Q: The target is the FAD assembly factor SdhE, with this sequence: MIASKSLVHNLDVRRSRIVYRAWHRGIREMDLIFGQYVDAHIADFDNNQLDELEHTMSFEDRDLLSWMTGEVATPVDTNTAMFRAIVAYRAKMDFV

The starting design is a 63-residue minibinder: SLEDERDLAFFDELPDFYFEYKRVLRENGGDEESPEVRAYKARLKRMDRKLWKIVLRRRRARQ

What site does it occupy?

A: Its two helices lie against a largely helical surface of SdhE, where nonpolar W23, L32 and I33 sit among charged R28, E29 and D39, with loops alongside. All structures and binding changes here are computed, not measured. Each trial is compared with the working design, the best so far.

Q: How does L8Y, in the first helix, affect the thermodynamic favourability of binding?

A: It is predicted to be about the same. Binder L8 only grazes target R28, while tyrosine rests against target K92 in a different pose, with no evident gain. Leucine stays.

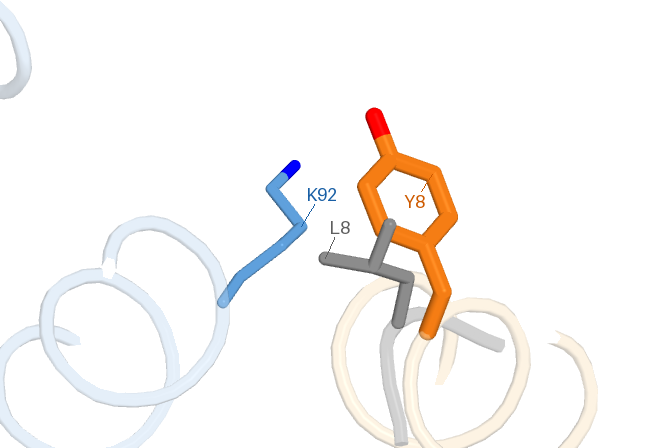
L8Y near target K92, with the old binder laid onto the new pose, the old side chain gray, the new one orange and target residues blue. Only one of the repeated predictions is pictured each time, with dashes for its possible hydrogen bonds; only those that persist from model to model count as bonds in the text.

Q: True or false: F19E, also in the first helix, weakens binding.

A: True, in the prediction. Binder F19 nestles against target I2, K5, S6 and W23. The variant has no reliable pose, but a charged group presumably replaces that ring poorly.

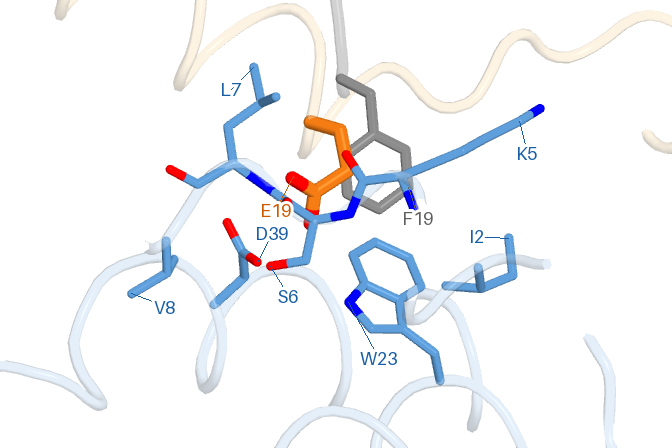
F19E laid onto the earlier pose, near target I2, K5, S6 and W23.

Q: What verdict would you give F19V?

A: Unfavourable; predicted binding goes down. Valine is nonpolar but may be too short to cover the same patch. Its contacts are unknown because the pose is uncertain.

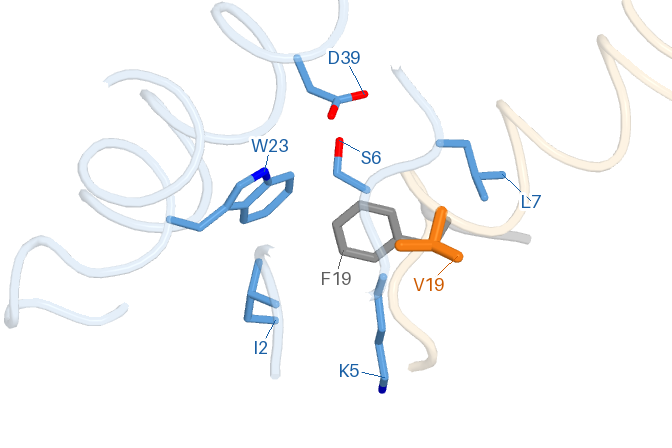
F19V laid onto the earlier pose, near target I2, K5, S6 and W23.

Q: What would you expect the neighbouring Y18W to do to binding?

A: Probably weaken it, going by the prediction. Binder Y18 lies against target W23, Q36 and D39, hydrogen bonding to D39 and the A40 backbone. Tryptophan is bulkier and lacks the hydroxyl, though without a dependable pose either explanation is tentative.

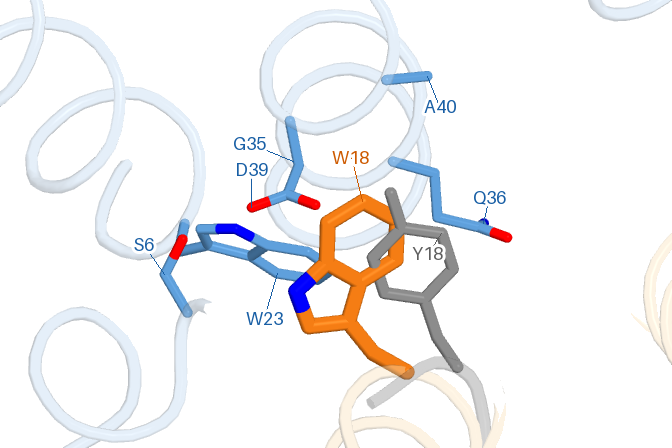
Y18W laid onto the earlier pose, near target W23, Q36, D39 and A40.

Q: How does R59K, in the second helix, affect the favourability of binding?

A: Computed binding hardly moves. Binder R59 touches target L65 and S66 and forms a salt bridge with E71; lysine meets target T69 instead. Binder R62 gains a salt bridge to target E29, perhaps offsetting losses that include binder Y18's bond to target A40. The mutation is not kept.

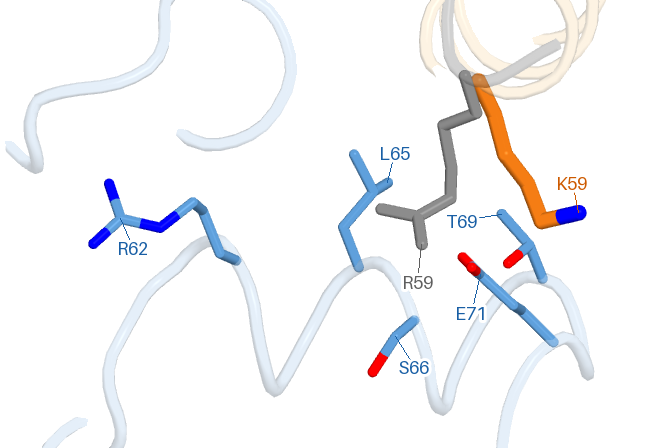
R59K with target L65, S66, T69 and E71.

Q: True or false: L8E makes it a weaker binder.

A: False; it is predicted to be far stronger. Where leucine only brushes target R28, glutamate forms a salt bridge. Binder D12 already pairs with that arginine, so added negative charge seems to suit the spot, despite some lost contact with target R90 and D94. L8E enters the working design.

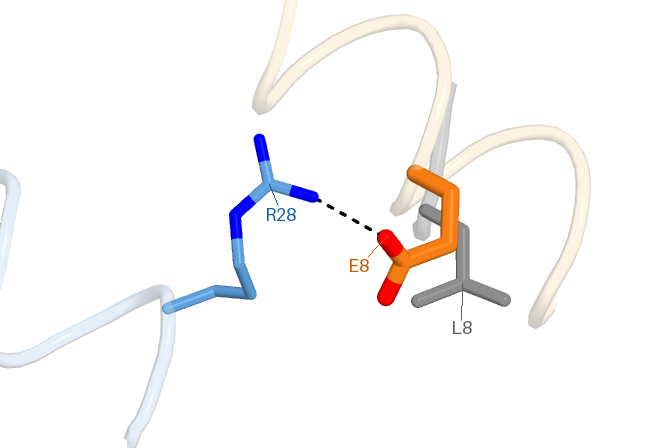
L8E with target R28.

Q: What is your verdict on F19H?

A: Unfavourable; modelled binding falls. Histidine keeps the contact with target W23 but gives up I2, K5 and S6, and binder D16 loses its salt bridge to target K5. A smaller, more polar ring apparently cannot hold this end of the target.

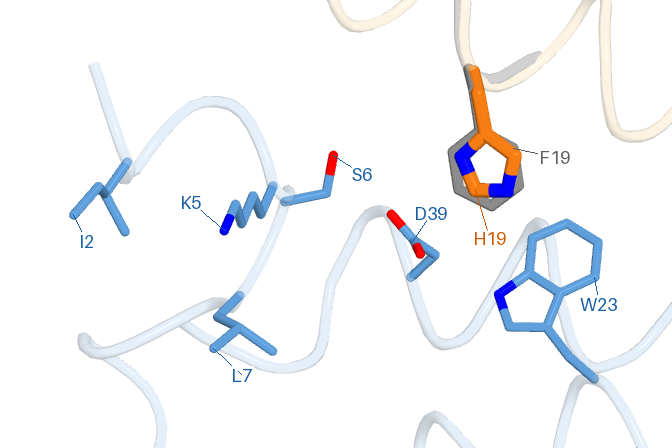
F19H with target I2, K5, S6 and W23.

Q: What, if anything, should R59Q do to binding?

A: It is expected to strengthen it. Glutamine gives up arginine's contacts with target L65 and S66, and replaces the salt bridge to E71 with a hydrogen bond. Since lysine brings no gain, a shorter, neutral partner may fit target E71 better. R59Q is carried forward with L8E.

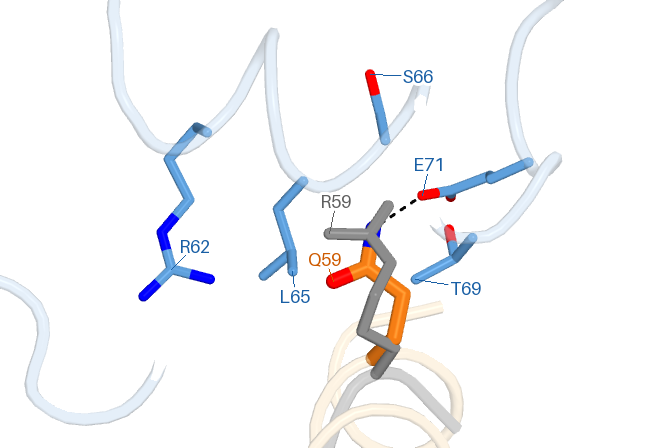
R59Q with target L65, S66 and E71.

Q: Does R49K, in the second helix, change how favourable binding is?

A: Not appreciably, as computed. Binder R49 rests on target D94 and V96, whereas lysine only skims D94, and binder R26 leaves target L7. These contacts seem to contribute little. Arginine stays.

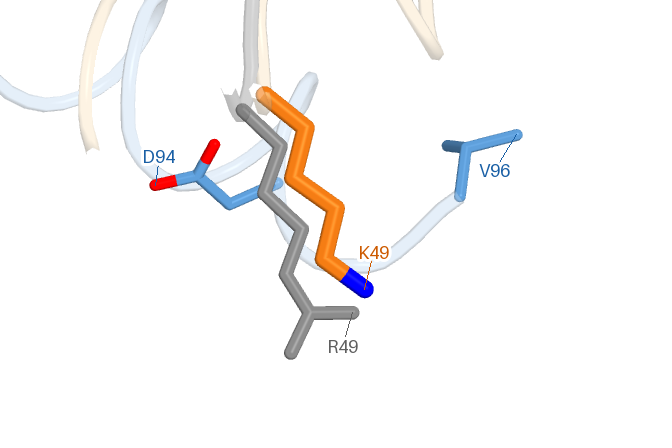
R49K with target D94 and V96.

Q: True or false: K22N, in the first helix, weakens binding.

A: True; predicted binding is far weaker. Binder K22 lies against target L7 and forms a salt bridge with D39. Asparagine touches target L7 and A40 but cannot pair charges. Binder Y18 also loses its contact with target W23 and its hydrogen bond to D39, so the lysine may help seat it.

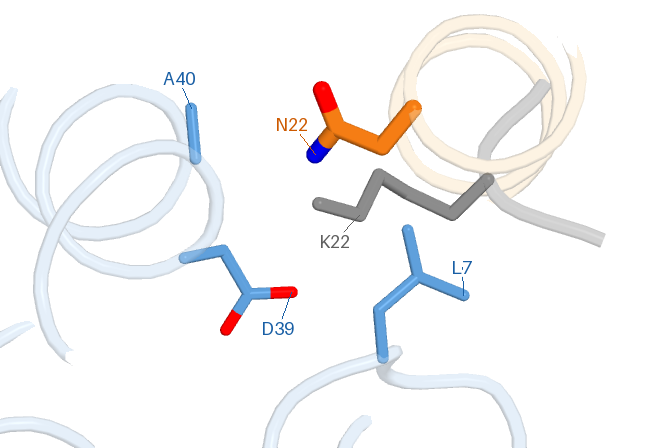
K22N with target L7, D39 and A40.

Q: What verdict does D48W, in the second helix, get?

A: Neutral; modelled binding is flat. Binder D48 touches target M93 and holds R90 through a salt bridge and a backbone hydrogen bond. Tryptophan releases R90 and spreads over target L32, I33, Q36, Y89 and M93, while binder L44 gains target F95 and binder W52 loses target T69. Gains and losses may cancel, and the mutation is set aside.

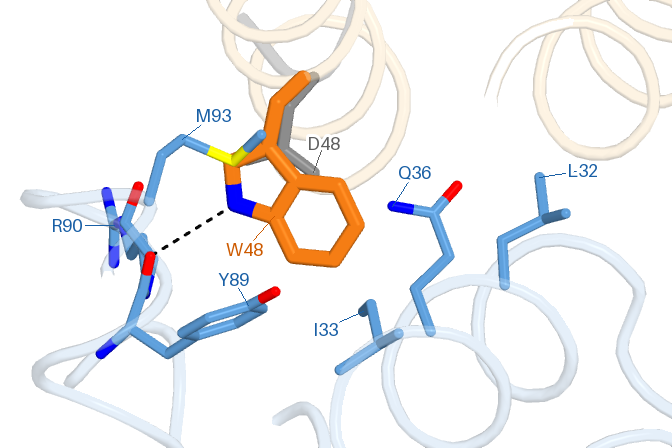
D48W with target L32, I33, Q36, Y89, R90 and M93.

Q: What would you expect from Y18L?

A: Much weaker predicted binding. Leucine touches target L7, W23 and Q36 but cannot make tyrosine's hydrogen bonds, and binder F19 slips from target S6 and W23 toward L7. Nonpolar contact alone seems insufficient here.

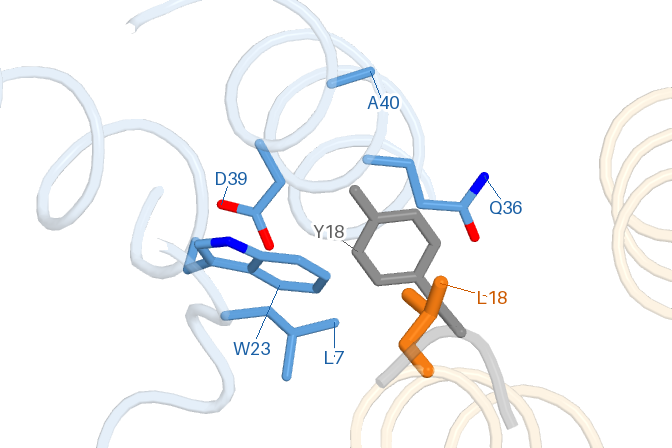
Y18L with target L7, W23, Q36 and D39.

Q: How is the favourability of binding affected by F19D?

A: It drops steeply in the prediction, and no trustworthy pose emerges. As with glutamate, the nearby positive charge of target K5 apparently cannot make up for losing the ring against target I2 and W23.

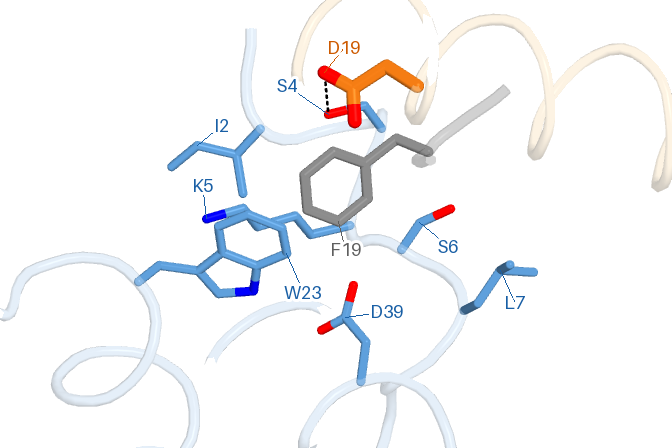
F19D laid onto the earlier pose, near target I2, K5, S6 and W23.

Q: True or false: Y18N makes it a weaker binder.

A: True, as modelled. The pose shifts, and asparagine leaves tyrosine's place by target W23 and D39 to touch A40 and hydrogen bond to the V96 backbone. Binder F11 loses its backbone bond to target R28, and binder D16 approaches target D39, where like charges probably repel.

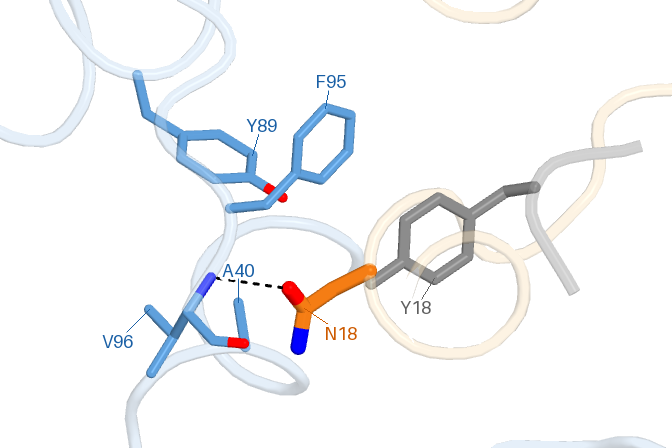
Y18N with the old binder laid onto the new pose, near target A40, Y89, F95 and V96.

Q: How would you judge D48N?

A: Favourable; predicted binding rises greatly. Asparagine keeps the contact with target M93 and trades aspartate's bonds to R90 for a hydrogen bond to Q36. Binder Q59 gains a hydrogen bond to target T69, though binder Y18 loses its own to target A40. A small neutral amide may suit this partly nonpolar spot, but aspartate also bonds to target Q36 in the starting design, so the contacts do not fully explain the gain. D48N joins the working design.

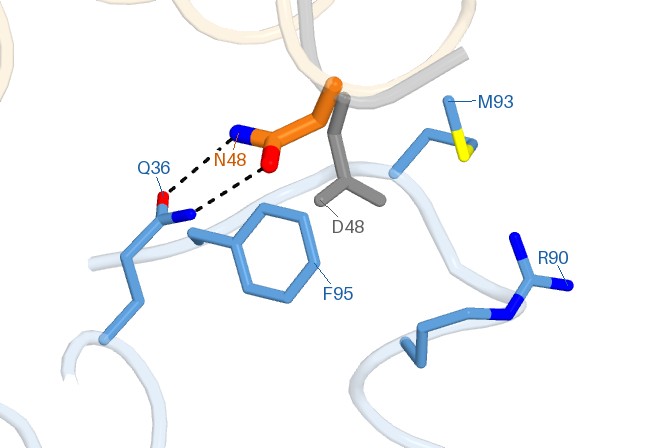
D48N with target Q36, R90 and M93.

Q: What should Y18A do to the strength of binding?

A: It is expected to weaken it sharply. Alanine makes no lasting contact where tyrosine meets target W23, Q36 and D39. Binder F19 also loses target S6 and W23, and binder D16 its salt bridge to target K5, suggesting that tyrosine steadies its neighbours.

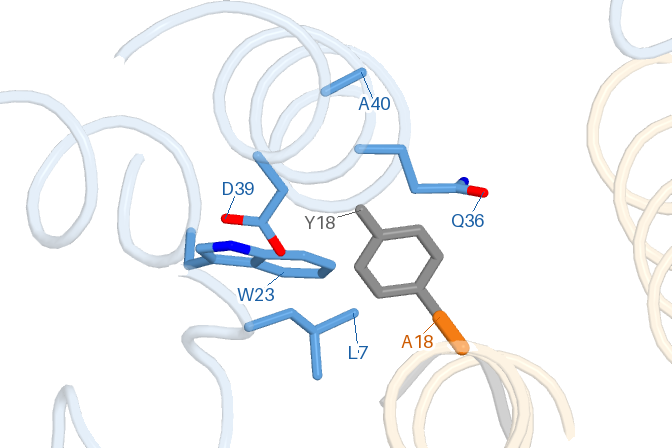
Y18A with target W23, Q36 and D39.

Q: Which design is best overall?

A: L8E+R59Q+D48N, predicted to bind far better than the start, with a confidently modelled interface. Its sequence is: SLEDERDEAFFDELPDFYFEYKRVLRENGGDEESPEVRAYKARLKRMNRKLWKIVLRRQRARQ

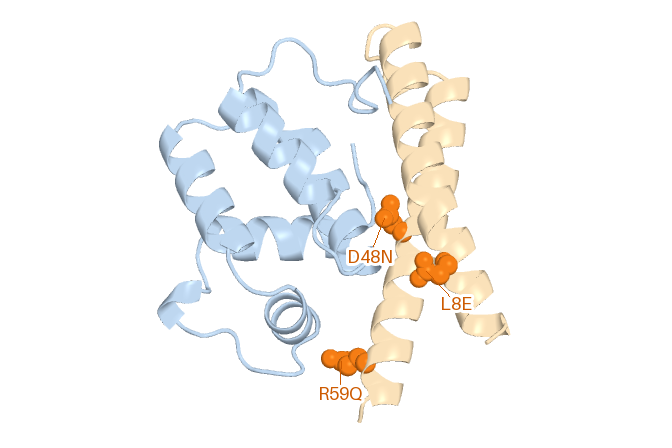
The whole final complex, with the target pale blue, the binder pale orange and side chains that differ from the start as orange spheres.

Q: What does this target want from a binder?

A: On the binder's first helix, the predictions favour tyrosine at 18 to span target W23 and D39, phenylalanine at 19 against target K5, S6 and W23, lysine at 22 for target D39, and glutamate at 8 for target R28. On the second, they favour neutral amides: asparagine at 48 for target Q36, and glutamine at 59 for target T69 and E71. Binder F11, L51 and W52 cover the nonpolar surface around target L32 and I33, though no trial varies them.

The predictions argue against replacing the rings at binder positions 18 and 19, even with the other aromatics tried, or removing the charge at 22. Extra bulk at 8 or 48 brings no computed benefit, and salt bridges need judging by site: those to target R28 and D39 appear valuable, while those to target E71 and R90 appear dispensable.